Substitutions in a minibinder against an ASCH domain-containing protein

The target was an ASCH domain-containing protein from Elusimicrobiaceae.

Target sequence: MNKLHLPLTYHWFDEIESGRKTCEYRRFTEGWSKRLSRLKKSDLVVFHRGYSSRTITRRIVNIRLVDGWNLPNEVYQFFGRPNESRFFEITFE

Starting binder sequence: QSPYEFFFEGVGEGEREEAKRRVKERIIAKLREKGYTDPKKAPIDVQAEAFIEAVQEELGKYDPPFAKINTPPEDARPVYDAFAEEVLFQ

Computed backbone of the complex, before any changes:
């Protein structure tokens, strides 16, 4: 069973911890492609609250590519030039 | 195992020790710029802040969201303490 570790800002961590956020996004790059290629449905994602030792763990439901213009508004504004890229959408429970 | 190790997962397995060395060197440089030639003599919060900045700068290369993560030094202290003991001051 593989694990993906993702440090997050306090805000995004807290949104996931509450259950309000069930997807996380990363730009479609060679680096992320390599990193995500070994992950499958039911593998784990471990979110870290900033650079602290506090974590939460979720199960990966799906990983897919989405177009930048389909990102949720708050995610869209987070990334530079989102319309020029596709993004990995990591869905978890 | 150690609380900082997982931050280096985005770094390829063969590059992790080099990345830790780069974080260490950046901490030393930042503390020297603030007038602390001996890192151990810097106040602990100053050391932890330098650690946070070094992690942002070095690991942001592999995972750009790292560059946007801000953590109060007091919250990062357990992670910094482990890194300091095992890497910085070894």
């Amino acid at each position: 069973m593989n694990k993906l570790h993702l440090p997050l800002t306090y805000h995004w961590f807290d949104e996931i911890e509450s259950g309000r956020k069930t997807c996380e996004y990363r730009r479609f790059t060679e680096g992320w492609s390599k990193r995500l290629s070994r992950l499958k449905k039911s593998d784990l994602v471990v979110f870290h609250r900033g650079y602290s030792s506090r974590t939460i763990t979720r199960r990966i439901v799906n990983i897919r590519l989405v177009d930048g213009w389909n990102l949720p508004n708050e995610v869209y504004q987070f990334f530079g030039r989102p319309n020029e890229s596709r993004f990995f959408e990591i869905t978890f429970e | 195992q150690s609380p900082y190790e997982f931050f280096f997962e985005g770094v390829g397995e063969g590059e992790r020790e080099e990345a830790k060395r780069r974080v260490k060197e950046r901490i030393i440089a930042k503390l020297r710029e603030k007038g602390y030639t001996d890192p151990k003599k810097a106040p602990i919060d100053v050391q932890a802040e330098a650690f946070i900045e070094a992690v942002q700068e070095e690991l942001g290369k592999y995972d750009p969201p790292f560059a946007k993560i801000n953590t109060p030094p007091e919250d990062a202290r357990p992670v910094y303490d482990a890194f300091a003991e095992e890497v910085l001051f070894q």

All structures and outcomes here were computed, so statements about binding describe predicted interfaces that no experiment has tested.

1. With arginine in place of binder Phe7, predicted affinity was far lower than for the starting design. The phenylalanine, in the first helix, had rested against target Pro7 and Tyr51, and the variant could not be placed reliably on the target. A flexible, charged side chain was probably a poor match for those two rings. The start remained the running best.

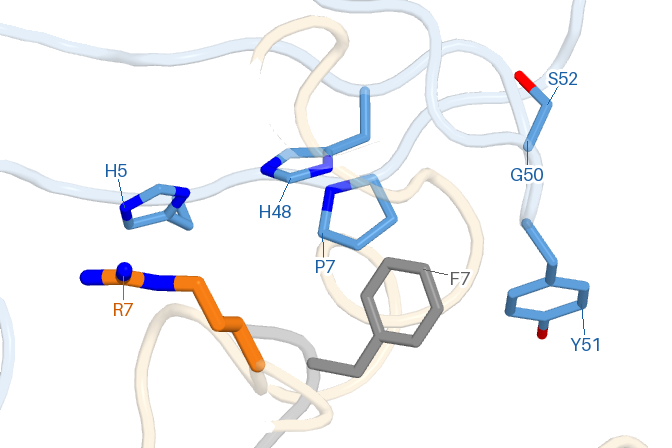
Arginine (orange) in place of binder Phe7 (gray), overlaid on the earlier pose, with target residues including Pro7, His48 and Tyr51 in blue. Only one of the repeated predictions is pictured each time, with dashes for its possible hydrogen bonds; the discussion ignores those that don't recur across predictions.

2. Glutamate in place of binder Pro65 raised predicted affinity. In the fourth helix, proline had leaned on target Phe78. Glutamate kept that contact, reached target Phe79 and formed a salt bridge with target Arg26, gains that apparently outweighed the nearby like charge of target Glu24. Elsewhere, binder Asp63 gained a hydrogen bond to target Trp32, and binder Gln56 lost its packing against target Tyr51. This variant became the running best.

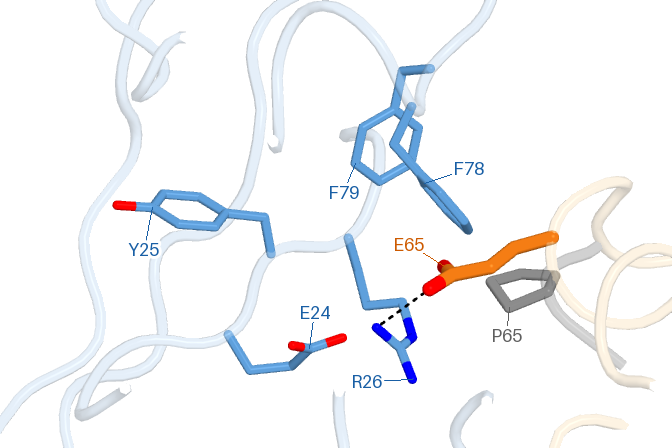
Glutamate in place of binder Pro65, with target Glu24, Arg26, Phe78 and Phe79.

3. Predicted affinity fell sharply with tyrosine in place of binder Thr71. This loop threonine had fitted against target Tyr10 and Tyr51 while hydrogen bonding to the latter's backbone. No dependable binding arrangement emerged for the variant. Tyrosine also has a hydroxyl, but holds it at the far end of a ring, probably too distant to make the same bond.

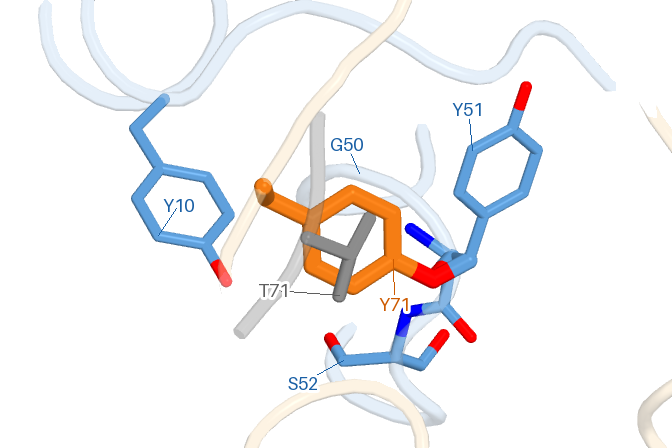
Tyrosine in place of binder Thr71, with target Tyr10, Gly50, Tyr51 and Ser52.

4. This round put methionine in place of binder Ala76, and predicted affinity was much lower than for the running best. The alanine, in the fifth helix, had only grazed target Tyr51, yet the variant had no trustworthy placement. Lost contacts hardly explained that; there may have been too little room for a longer side chain.

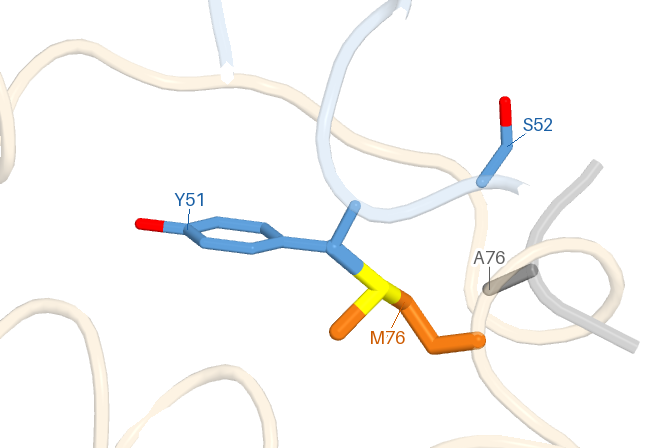
Methionine in place of binder Ala76, beside target Tyr51 and Ser52.

5. Tyrosine in place of binder Phe7 brought a large fall in predicted affinity. Phenylalanine had packed against target Pro7 and Tyr51, whereas the position of the tyrosine variant on the target was uncertain. The two side chains differ only by a hydroxyl, which suggested that the site could not accommodate a polar group at the tip of this ring.

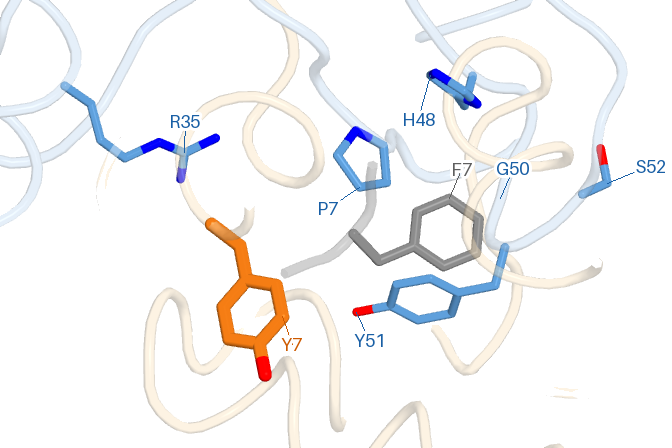
Tyrosine in place of binder Phe7, overlaid on the earlier pose near target Pro7, His48 and Tyr51.

6. With leucine in place of binder Ile69, predicted affinity was far lower. The loop isoleucine had touched target Pro7, Leu8, Gly50 and Tyr51, and leucine exchanged the Gly50 contact for target Thr9. Binder Phe6 gained packing against target Pro7 as binder Phe7 lost it; binder Gln56 returned to target Tyr51, and binder Asp63 lost its hydrogen bond to target Trp32. Moving the side chain's branch point may have disturbed a close fit, though these exchanges did not clearly explain so large a fall.

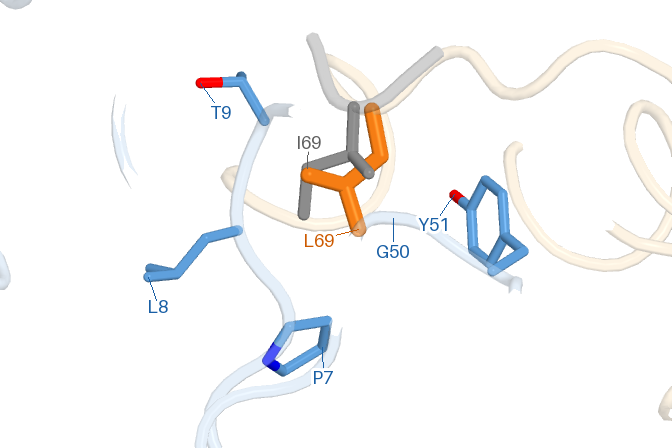
Leucine in place of binder Ile69, among target Pro7, Leu8, Thr9, Gly50 and Tyr51.

7. Predicted affinity fell steeply with proline in place of binder Phe7. The substitution removed the aromatic ring that had met target Pro7 and Tyr51, and no convincing complex was predicted. Proline offers less packing surface and lacks a backbone amide hydrogen, so it may also have unsettled the first helix.

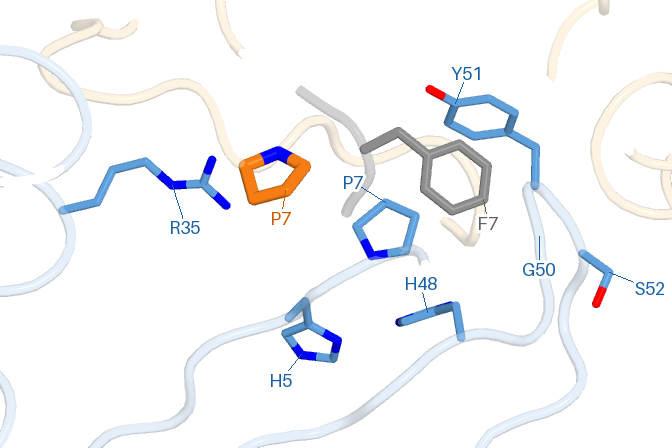
Proline in place of binder Phe7, overlaid on the earlier pose near target Pro7, His48 and Tyr51.

8. Tyrosine in place of binder Asn70 left predicted affinity far below that of the running best. The loop asparagine had made only glancing contact with target Tyr10, and the variant found no reliable position. That small contact did not account for the result. One possibility was a change in the loop that also carried binder Ile69 and Thr71.

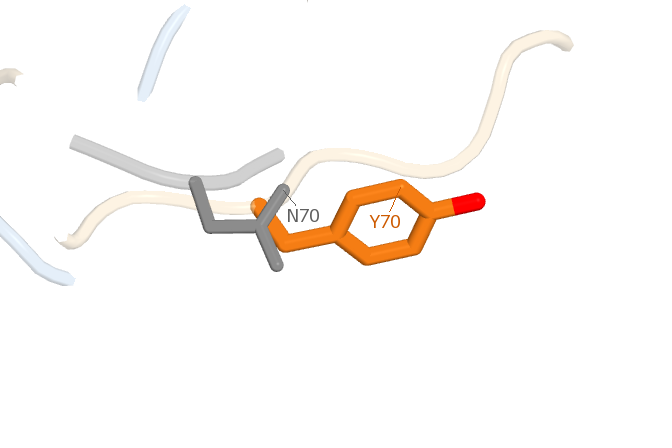
Tyrosine in place of binder Asn70, with no target residue near enough to be drawn.

9. For methionine in place of binder Asp75, predicted affinity was much lower. From the fifth helix, aspartate had hydrogen bonded to target Tyr10, while methionine merely brushed target Tyr10 and Ser52. Binder Asp63 gained a salt bridge with target Arg26, but this apparently could not make up for losing the pairing of a carboxylate with the tyrosine.

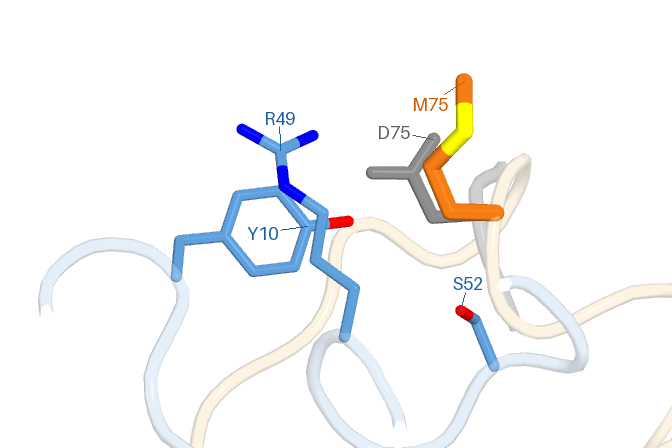
Methionine in place of binder Asp75, with target Tyr10, Arg49 and Ser52.

10. Tyrosine in place of binder Asp75 made predicted affinity fall a long way. The carboxylate that had bonded to target Tyr10 was gone, and the variant could not be positioned with confidence. A bulky, neutral ring seemed unable to stand in for the short acidic group, despite being capable of hydrogen bonding.

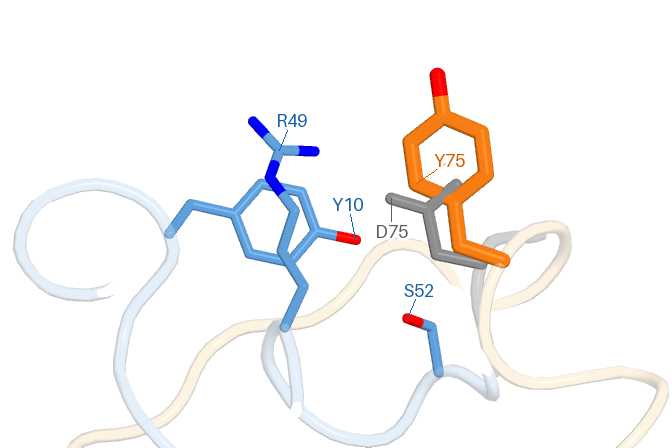
Tyrosine in place of binder Asp75, with target Tyr10, Arg49 and Ser52.

11. With leucine in place of binder Val79, predicted affinity was essentially unchanged. Valine, in the fifth helix, had lain against target Ser52 and Ser53; leucine lay against target Tyr51 and Ser53. Binder Pro78 also reached target Ser53, binder Phe6 took over from Phe7 against target Pro7, and binder Asp63 lost its bond to target Trp32. Gains and losses appeared to cancel, and the running best kept valine.

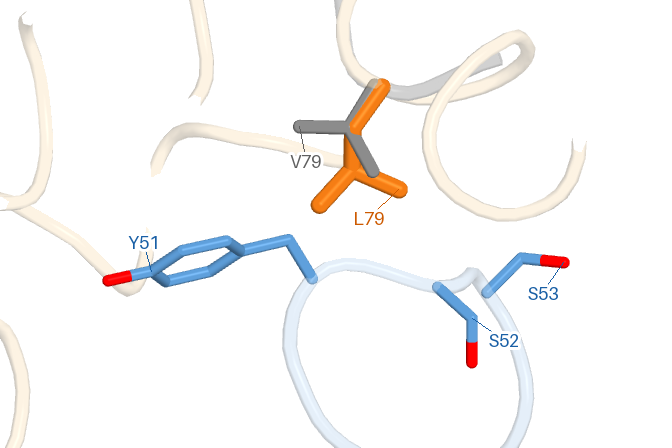
Leucine in place of binder Val79, beside target Tyr51, Ser52 and Ser53.

12. Predicted affinity was far lower with tyrosine in place of binder Gln56. The glutamine, in the third helix, had lightly touched target Tyr51, but the new ring made no lasting target contact. Packing was also lost between binder Phe7 and target Pro7, and between binder Glu65 and target Phe78. The added bulk may have shifted the binder while contributing nothing itself.

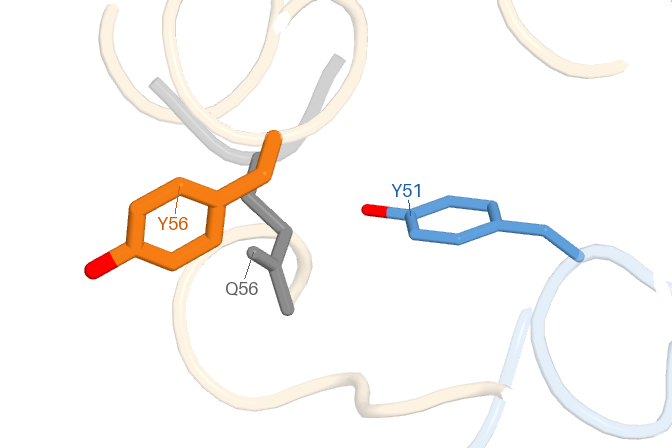
Tyrosine in place of binder Gln56, with target Tyr51.

13. This round tested valine in place of binder Asp75, and predicted affinity fell heavily. The hydrogen bond to target Tyr10 gave way to faint contact with target Tyr10 and Ser52. Because valine is compact, the result pointed to loss of the carboxylate, more than added bulk, as the problem shared by the substitutions here.

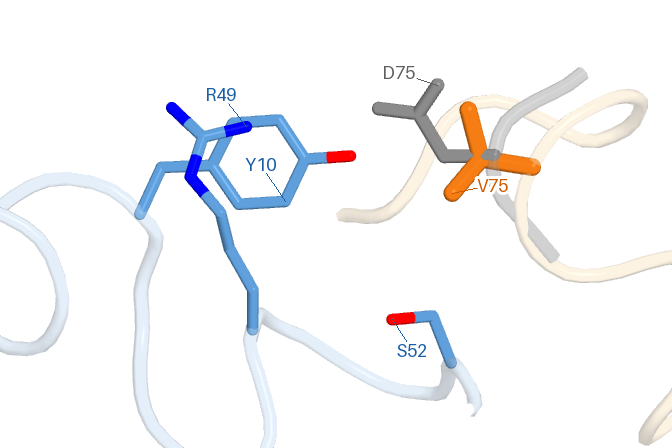
Valine in place of binder Asp75, with target Tyr10, Arg49 and Ser52.

14. Glutamate in place of binder Phe66 gave much lower predicted affinity. In the fourth helix, the phenylalanine had packed against target Pro7 and Trp32, with its backbone hydrogen bonded to target Tyr51. The variant yielded no credible docked structure. Burying a charge against this largely nonpolar patch was probably costly, unlike at neighboring binder position 65, where glutamate had found an arginine partner.

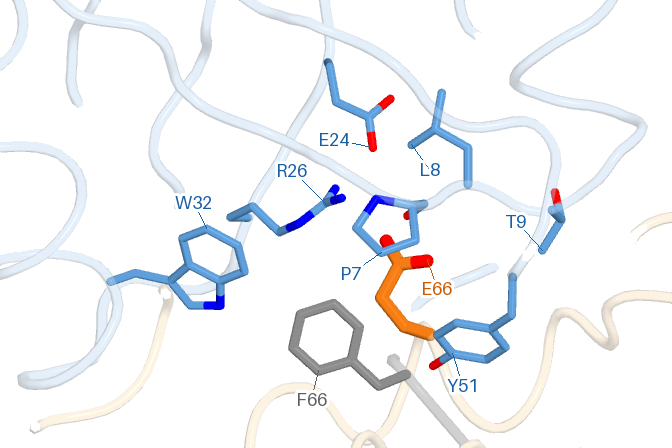
Glutamate in place of binder Phe66, overlaid on the earlier pose near target Pro7, Trp32 and Tyr51.

15. With tryptophan in place of binder Asp63, predicted affinity fell far below that of the running best. The loop aspartate had hydrogen bonded to target Trp32. Tryptophan only skimmed target Arg35, and the binder sat differently on the target. A small hydrogen bond acceptor likely suited this arginine-flanked spot better than a large ring system.

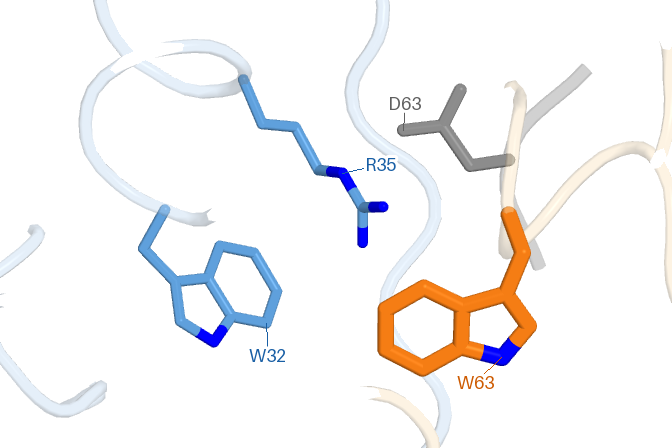
Tryptophan in place of binder Asp63, with the earlier binder overlaid on the new pose near target Trp32 and Arg35.

16. Predicted affinity rose with methionine in place of binder Phe66. Methionine preserved the contact with target Pro7 and the backbone hydrogen bond to target Tyr51, and it packed against Tyr51 where phenylalanine had touched target Trp32. Binder Asp63 lost its hydrogen bond to that tryptophan. A flexible, nonpolar chain may have fitted the proline and tyrosine more closely than a rigid ring did. The variant, carrying Glu65 and Met66, became the running best.

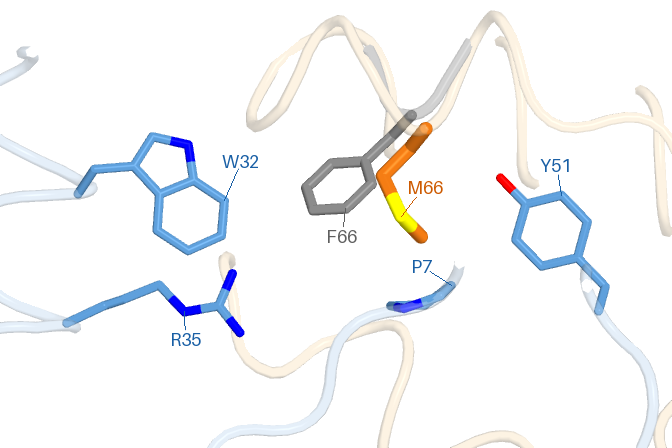
Methionine in place of binder Phe66, with target Pro7, Trp32, Arg35 and Tyr51.

17. With tryptophan in place of binder Phe7, predicted affinity was higher. Tryptophan retained the packing against target Pro7 and Tyr51 and added both packing and a hydrogen bond with target His48. Its broad indole carries an NH on one edge, which may have offered a better placed donor than tyrosine's hydroxyl. Binder Pro3 also reached target Ser53, binder Ile69 reached target Thr9, and binder Glu65 gained a salt bridge with target Arg27. Trp7 joined Glu65 and Met66 in the running best.

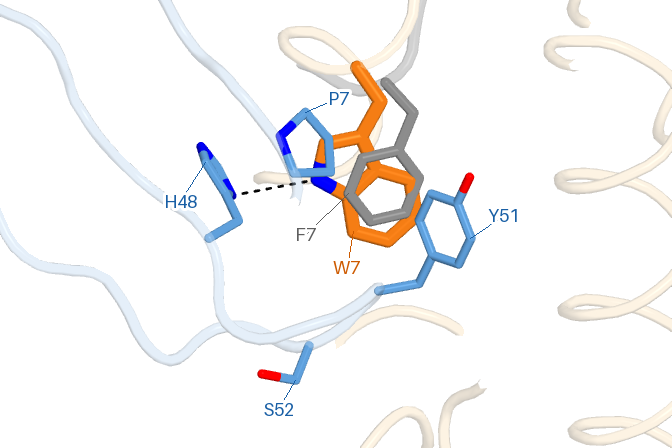
Tryptophan in place of binder Phe7, with target Pro7, His48, Tyr51 and Ser52.

18. Valine in place of binder Lys68 lowered predicted affinity. From the fourth helix, lysine had lain along target Phe78 and hydrogen bonded to its backbone, while valine scarcely reached target Thr9 and Phe78. Binder Glu65 gained packing against target Arg26 but lost its salt bridge with target Arg27 and its contact with target Phe79. Lysine's length and terminal amine probably both helped to secure this region.

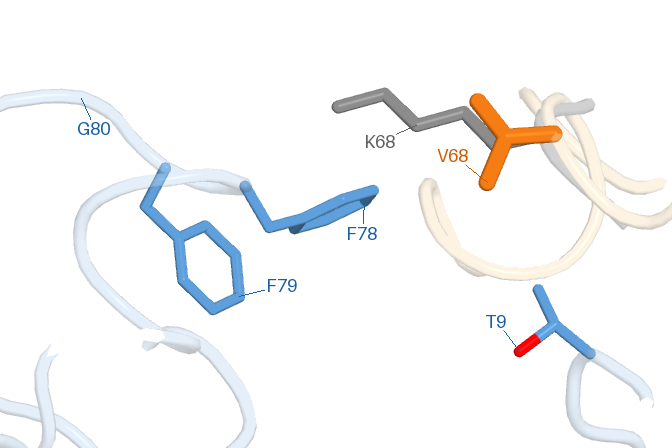
Valine in place of binder Lys68, with target Thr9, Phe78, Phe79 and Gly80.

19. Predicted affinity fell greatly with tryptophan in place of binder Asp75. Aspartate had still held its hydrogen bond to target Tyr10 in the running best, and the variant had no well-defined position on the target. As with methionine, tyrosine and valine, removal of the short acidic group was the likely cause.

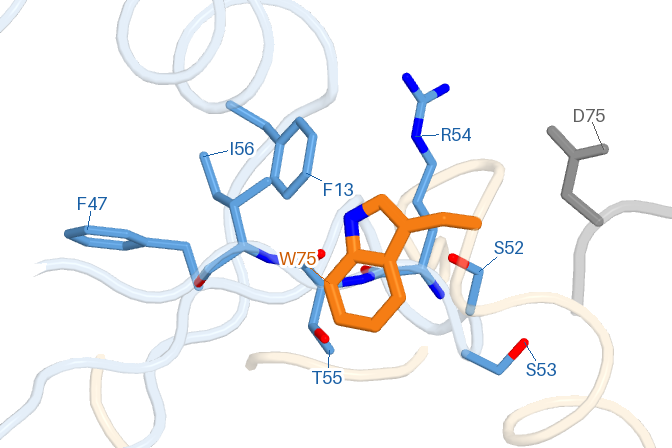
Tryptophan in place of binder Asp75, overlaid on the earlier pose, with target residues including Phe13, Phe47, Ser52 and Arg54.

The best design overall came from round 17 and carried Trp7, Glu65 and Met66. Its predicted affinity was far higher than that of the start, and its interface was modelled with confidence.

Final binder sequence: QSPYEFWFEGVGEGEREEAKRRVKERIIAKLREKGYTDPKKAPIDVQAEAFIEAVQEELGKYDPEMAKINTPPEDARPVYDAFAEEVLFQ

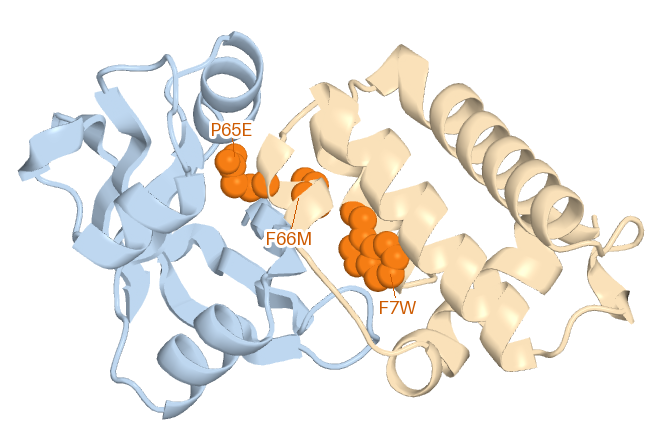
The whole final complex, with the target in pale blue, the binder in pale orange and the side chains that differ from the start as orange spheres.

The predictions favored a closely fitted, mostly nonpolar surface around target Pro7 and Tyr51, supplied chiefly by binder positions 7, 66 and 69. Position 7 did best with tryptophan, which covered both residues and hydrogen bonded to target His48. Position 66 did best with a flexible methionine, and position 69 preferred isoleucine even to its isomer leucine.

Around that center, the predictions favored polar side chains of suitable reach: binder Glu65 near target Arg26 and Arg27, binder Lys68 at target Phe78, binder Thr71 at the backbone of target Tyr51, binder Asp75 at target Tyr10, and binder Asp63 beside target Trp32. Binder position 79 accepted either valine or leucine.

On the binder, the predictions argued against arginine, tyrosine or proline at position 7, glutamate at 66, valine at 68, large rings at 63 and 71, and nonpolar or aromatic replacements for Asp75. They also disfavored the bulkier side chains tried at Gln56, Asn70 and Ala76, so light contact with the target was no sign that a position was free to grow.